Biochemist: The target is molybdopterin adenylyltransferase from Pyrococcus furiosus.

Target sequence: MGVEEHKKEAPKTFKFGVITVSDKGAKGEREDKSGPLIIEELSKLGEHVYYKIVPDDKIEVLIALFEAIKSGADVVVTTGGTGITRRDITIESIKPLFDKELSFGEVFRAKSYEEVGYATVLTRATAGIIRGQERIVVVFSLPGSVNAVKTGLEIIKSEVFHILKHARE

Starting minibinder: QEEEEAERLARALARLLEGDENPEYDEELEELIKKLVEDPEMLKAVFREFIDEYEEREERRRRRR

Folding the sequences together gives this model.
């Protein structure tokens, strides 16, 4: 009975929530394709515990983040509200909460550069750790497009277990 | 002093979130968050306390079962 058997028997090791930030999505005027994609792909690695579509509003984003934490999320992924318009407030709402910011945005932009070149200057994404005494929550904030979500998911799926392991030490 | 206030606010927030379909809790929740938005350092402290609040509650529930 070796280490390999223990690893194969381990349950999925994180719970996750998804928050889509979209004025039109929250009104039911636009179908959310990005949130469900995140749920589909991360459910291969963890347990889905929270999903909500909120408007581009700081109060609503923060309430949803509290709700995801209450639902037990170890990982929260937001999509939308990361651009440069006045209505884009997701990063500004969440980033001040971080104990540690990850270099996620730098990796995200490097990957995006391969696809869109200098237009990457408009690409904003971030990730960080909200830390209590014995628990942490990792938050990833992605742009709202399906293509940006795919880019973010490549990074998250590759690194989420490593991030959680080190953030908990 | 601010840590004690953050703990109090985190507990109030946890209670307000337990009332899923209570309209009075929704208004109180919004008012609390509006105040916290005006004080980023307190907001951050509240999140840290809130995360711990839910970890302690879940651990106690698991032990009782």

Structural biologist: All the structures and binding effects we discuss are computed predictions, not measurements.

Biochemist: In the binder's third helix, Lys44 touches target Leu97 and hydrogen-bonds to the backbone of target Phe98. What does lysine 44 to alanine do?

Structural biologist: Predicted binding is essentially unchanged, so the starting sequence remains our working design. Alanine keeps the Leu97 contact and loses the hydrogen bond, which appears dispensable.

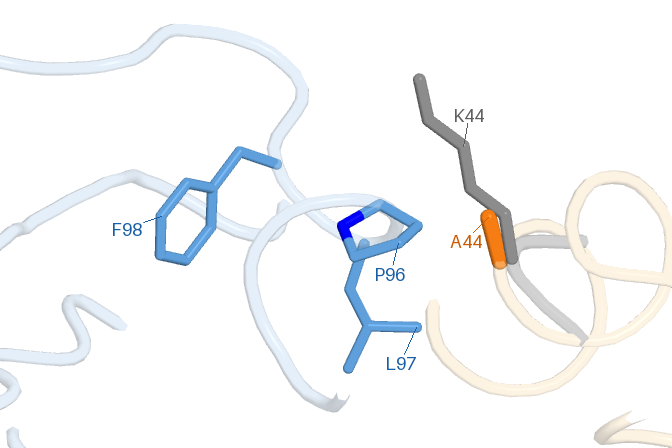
Lysine 44 to alanine, with the old side chain gray, the new one orange, and target Pro96, Leu97 and Phe98 blue. The close-ups each come from a single predicted structure, whose polar contacts are dashed; only those that persist from model to model count as bonds in the text.

Biochemist: Suppose that replacement comes with isoleucine 33 to valine. In the second helix, Ile33 lies against target Ile59, Leu62, Ile63 and Phe66.

Structural biologist: The pair is predicted to improve binding, and both enter the working design. Valine loses only Phe66, and binder Asp52 gains a hydrogen bond to target Glu134's backbone. Since Ala44 alone is neutral, the benefit probably comes from valine or the combination.

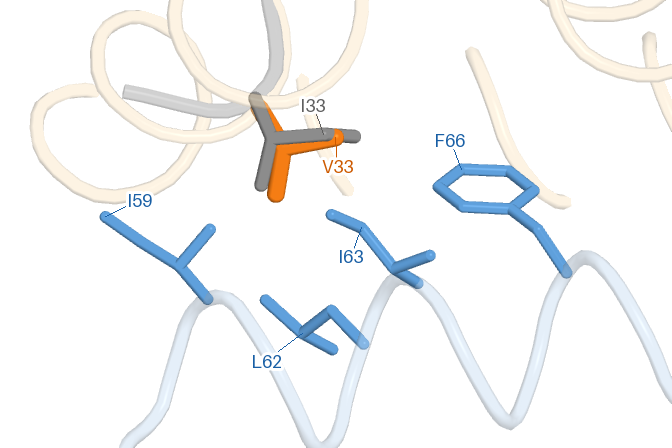
Isoleucine 33 to valine, beside target Ile59, Leu62, Ile63 and Phe66.

Biochemist: What about phenylalanine 47 to tryptophan? This third-helix ring sits among target Leu62, Leu65, Phe66, Ile69, Leu97 and Ile130.

Structural biologist: That variant is predicted to bind far more weakly. Tryptophan reaches the same residues, but binder Leu43 and Val46 lose touch with target Leu62 and Phe66, respectively. The larger ring may wedge its neighbors away.

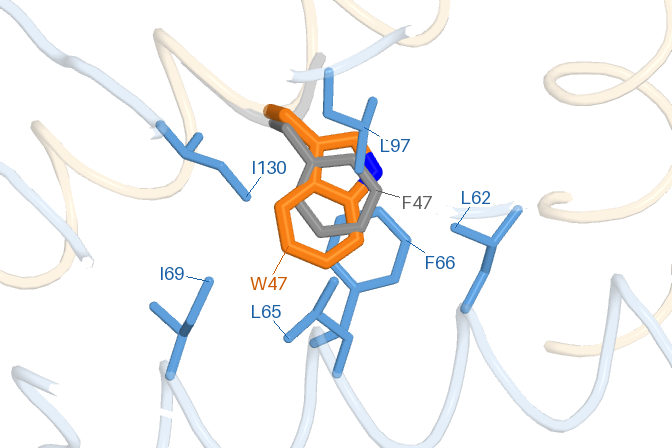
Phenylalanine 47 to tryptophan, among target Leu62, Leu65, Phe66, Ile69, Leu97 and Ile130.

Biochemist: And phenylalanine 47 to isoleucine, in that same hydrophobic patch?

Structural biologist: The model finds little difference, so Phe47 stays. Isoleucine keeps all those partners except Leu62, suggesting that the patch accepts a smaller nonpolar group more readily than a larger one.

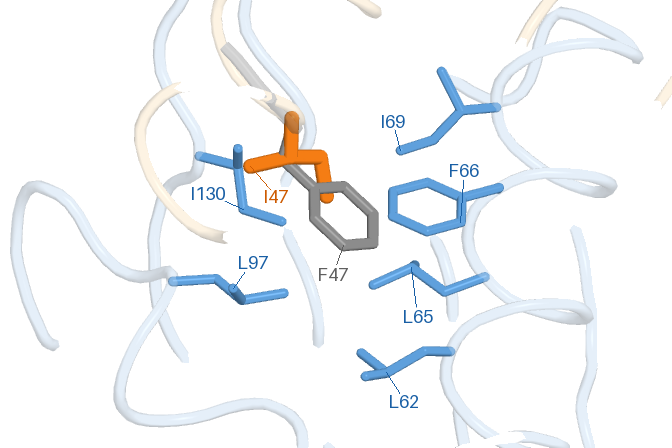
Phenylalanine 47 to isoleucine, among target Leu62, Leu65, Phe66, Ile69, Leu97 and Ile130.

Biochemist: How about aspartate 20 to lysine with valine 37 to tyrosine? Asp20, in a loop, has no lasting target contact, while second-helix Val37 touches target Lys58.

Structural biologist: Together they are predicted to impair binding severely, and neither is kept. Lys20 forms a salt bridge with target Glu67 but approaches target Lys52. Tyr37 hydrogen-bonds to target Lys58 and touches target Ile59, which binder Lys34 no longer reaches. Charge repulsion or tyrosine's bulk could be responsible.

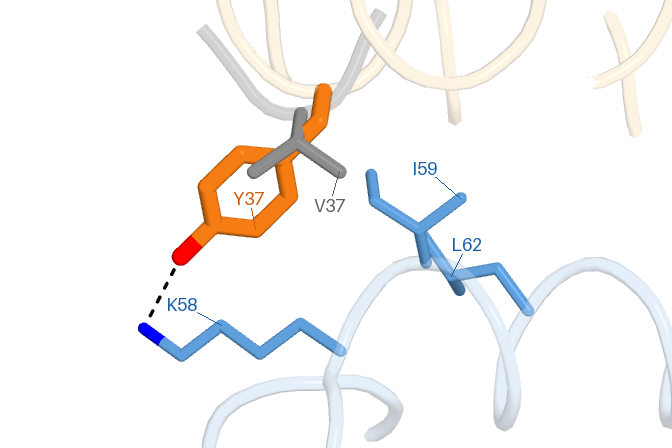
Valine 37 to tyrosine, near target Lys58, Ile59 and Leu62.

Biochemist: Third-helix Phe50 rests against target Phe66, Ile69 and Lys70. What happens with phenylalanine 50 to tryptophan?

Structural biologist: By the model, this variant is less likely to bind, so it is set aside. Tryptophan loses Lys70, binder Val46 loses target Phe66, and binder Phe47 loses target Leu62. The extra bulk may disturb nearby packing, at a cost in this particular design.

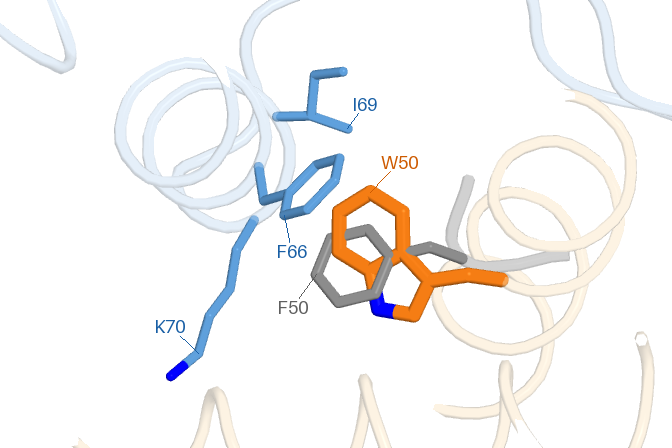
Phenylalanine 50 to tryptophan, against target Phe66, Ile69 and Lys70.

Biochemist: Does tyrosine 25 to valine matter? That second-helix residue makes no consistent contact with the target.

Structural biologist: The variant is predicted to bind more tightly and becomes the working design. Valine has no consistent partner either, so the contacts don't explain the gain.

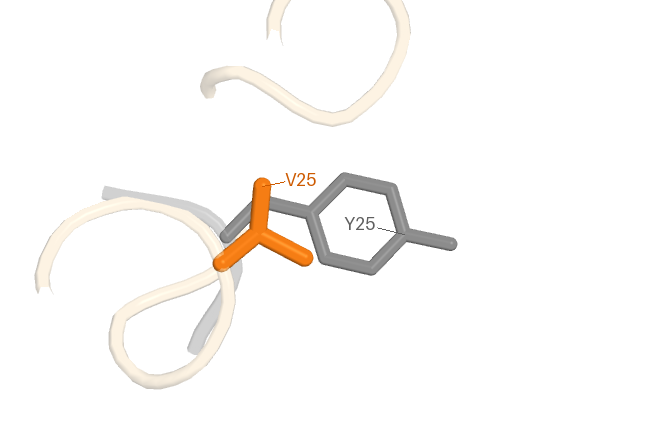
Tyrosine 25 to valine, with no target residue close enough to show.

Biochemist: Along that helix, Glu30 sits near the target's similarly charged Glu60. What about glutamate 30 to arginine?

Structural biologist: It is predicted to improve binding and is carried forward. Arginine forms a salt bridge with Glu60 and lies against target Ile59 and Ile63. Turning repulsion into attraction, with added packing, is the likely reason.

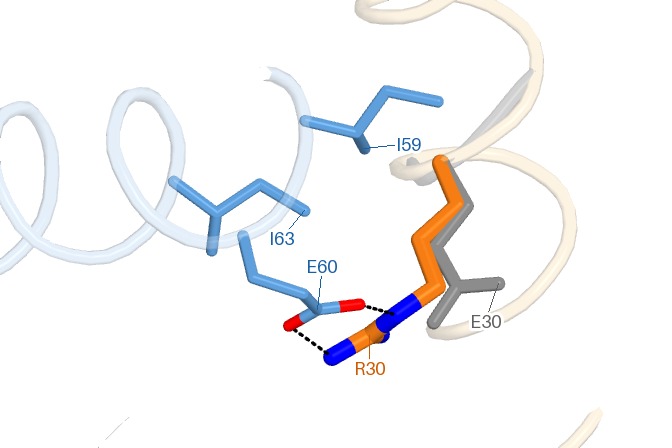
Glutamate 30 to arginine, beside target Ile59, Glu60 and Ile63.

Biochemist: One turn along, binder Lys34 touches target Ile59. How does lysine 34 to alanine fare?

Structural biologist: Modelled binding holds steady, and Lys34 stays. Alanine still reaches Ile59, so the long, charged side chain seems unnecessary.

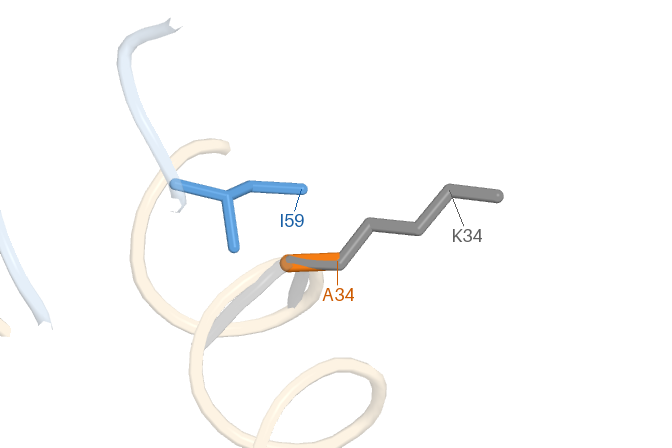
Lysine 34 to alanine, next to target Ile59.

Biochemist: What if phenylalanine 50 to tryptophan comes with tyrosine 54 to glutamine? Phe50 meets target Phe66, Ile69 and Lys70, while Tyr54, a turn away, touches Lys70 and hydrogen-bonds to its backbone.

Structural biologist: The variant is predicted to bind about as well, and neither replacement is adopted. Tryptophan retains phenylalanine's partners, while glutamine only grazes target Lys70 and Arg135. This pair alone cannot separate their effects.

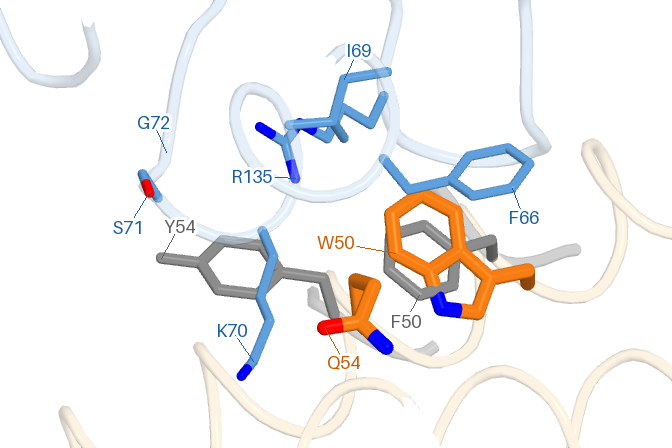
Phenylalanine 50 to tryptophan and tyrosine 54 to glutamine, near target Phe66, Ile69, Lys70 and Arg135.

Biochemist: Then what does phenylalanine 50 to tryptophan do alone at that patch in the current working design?

Structural biologist: Predicted binding hardly moves, so Phe50 remains. The losses at target Lys70, Phe66 and Leu62 recur without the earlier penalty, so they cannot fully explain it. Tryptophan's cost may depend on the surrounding sequence.

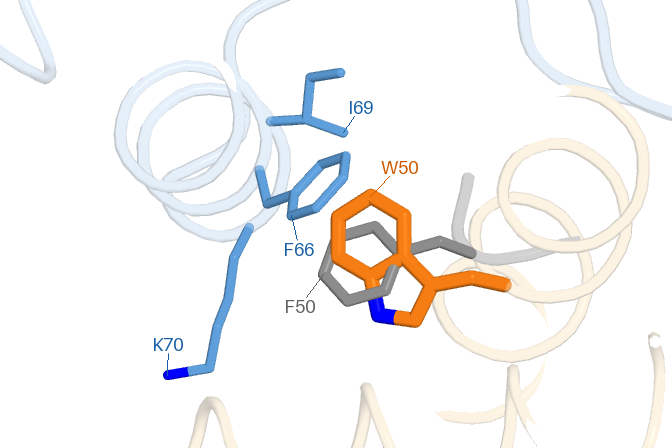
Phenylalanine 50 to tryptophan, beside target Phe66, Ile69 and Lys70.

Biochemist: And tyrosine 54 to glutamate, replacing the residue that hydrogen-bonds to target Lys70's backbone?

Structural biologist: This one is more likely to bind, by the model, and becomes the working design. Glutamate still lies against Lys70 but trades the hydrogen bond for a salt bridge. A complementary charge probably suits that lysine better.

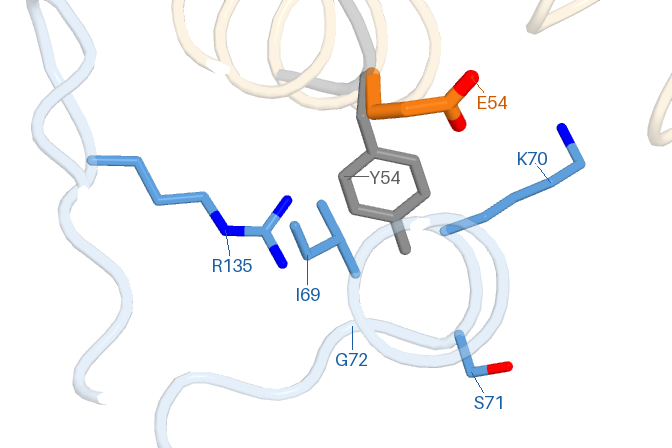
Tyrosine 54 to glutamate, near target Ile69, Lys70, Ser71, Gly72 and Arg135.

Biochemist: With Glu54 in place, what comes of lysine 34 to alanine, at the contact with target Ile59?

Structural biologist: Again the prediction is about level, and lysine stays. Alanine preserves the contact, which may be all this position supplies.

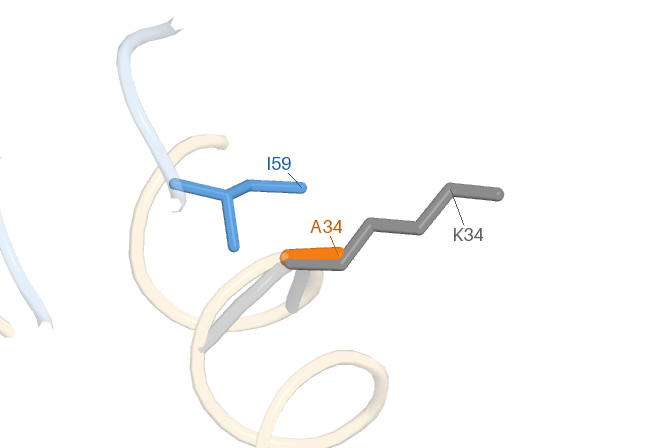
Lysine 34 to alanine, beside target Ile59.

Biochemist: Binder Ala44 now only brushes target Pro96 and Leu97. What about alanine 44 to glutamine?

Structural biologist: No real change in binding is predicted, so Ala44 remains. Glutamine rests on Leu97 and restores the hydrogen bond to target Phe98's backbone. As with lysine, that bond seems to add little.

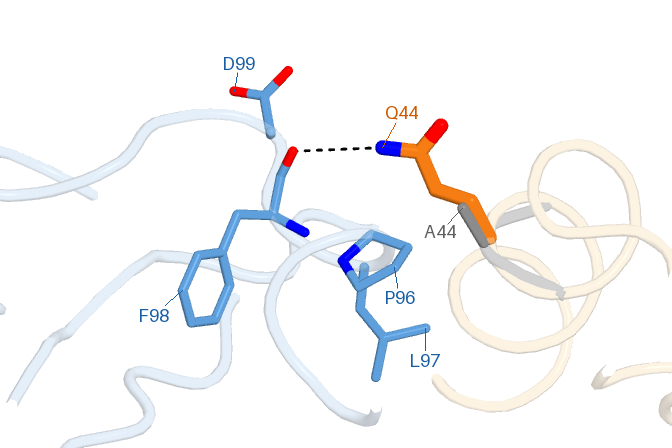
Alanine 44 to glutamine, near target Pro96, Leu97, Phe98 and Asp99.

Biochemist: Consider leucine 17 to valine, in the first helix, with phenylalanine 50 to tryptophan. Both original residues touch target Phe66 and Lys70, and Phe50 also meets target Ile69.

Structural biologist: The combination is predicted to bind much more weakly and is dropped. Valine keeps its partners, but tryptophan loses Lys70, binder Glu18 loses its salt bridge to that lysine, and binder Val46 and Phe47 again lose packing. Shortening one residue while enlarging the other may spoil their shared fit, though valine's own effect is unknown.

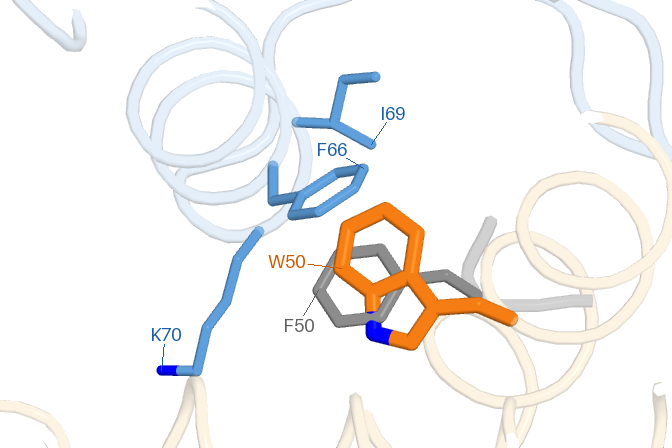
Phenylalanine 50 to tryptophan, with target Phe66, Ile69 and Lys70.

Biochemist: Second-helix Leu29 leans on target Ile63. How does leucine 29 to tyrosine compare?

Structural biologist: It is predicted to impair binding, so leucine stays. Tyrosine still touches Ile63, but binder Arg30 loses target Ile59. Target Lys70 also loses its salt bridge with binder Glu18 and ends up near the positive binder Arg61. The ring may shift how the helices sit.

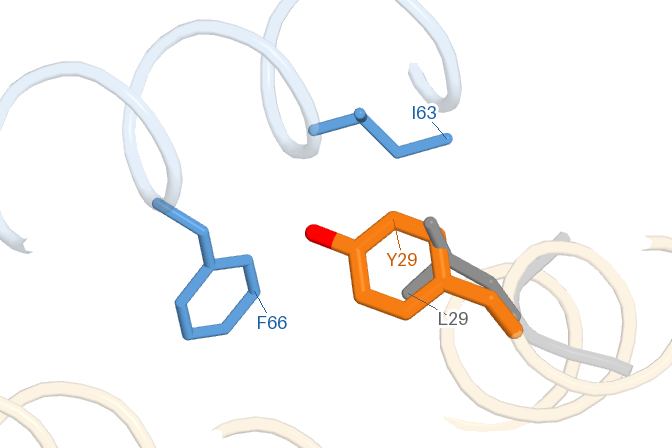
Leucine 29 to tyrosine, near target Ile63 and Phe66.

Biochemist: What about arginine 48 to lysine, where the third helix touches target Arg131?

Structural biologist: Computed binding is much the same, and Arg48 is retained. Lysine only skims target Ile130, Arg131 and Gly132, suggesting that arginine's contact contributes little.

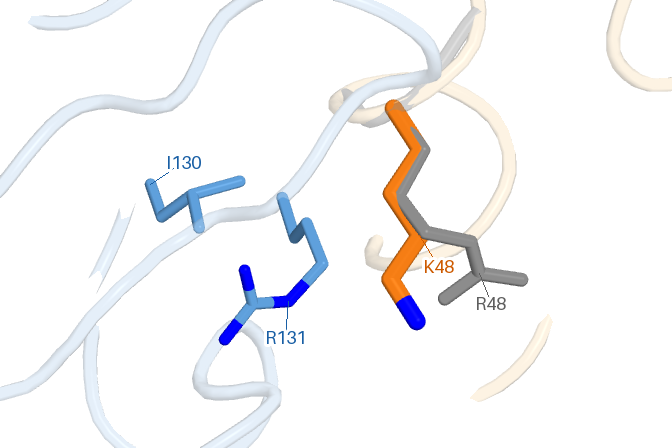
Arginine 48 to lysine, beside target Ile130 and Arg131.

Biochemist: Which design comes out best overall?

Structural biologist: The one carrying Val25, Arg30, Val33, Ala44 and Glu54. It is predicted to bind far more tightly than the starting design, with a confidently modelled interface.

Final sequence: QEEEEAERLARALARLLEGDENPEVDEELRELVKKLVEDPEMLAAVFREFIDEEEEREERRRRRR

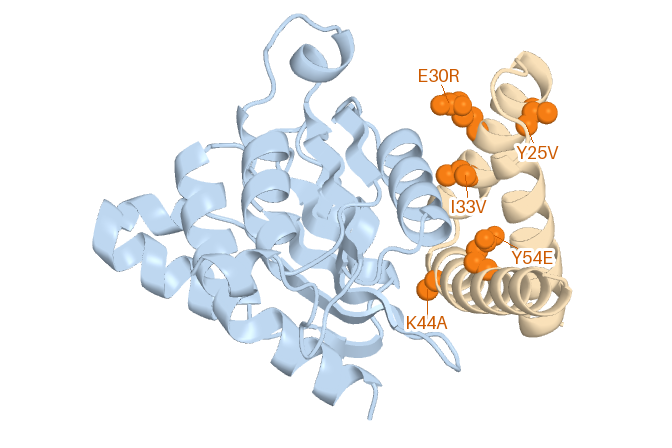
The final complex, with the target pale blue, the binder pale orange, and side chains that differ from the start as orange spheres.

Biochemist: So what does this target want from a binder?

Structural biologist: The predictions favor a hydrophobic center with complementary charges around it. Binder Phe47, Phe50 and Ile51 cover the target surface around Phe66, Ile69 and Ile130, supported by binder Leu13, Leu17, Leu43 and Val46. Position 47 accepts phenylalanine or isoleucine, while leucine at 29 and valine at 33 suit the area around target Ile63. At the edges, the model favors arginine at 30 facing target Glu60 and glutamate at 54 facing target Lys70. It also prefers valine at 25, for reasons the contacts don't reveal, and tolerates the replacements at 34, 44 and 48.

The predictions mostly argue against extra bulk in the binder: tryptophan at 47, tyrosine at 29, and tryptophan at 50, which is neutral at best. They also strongly disfavor pairing Lys20 with Tyr37, or Val17 with Trp50.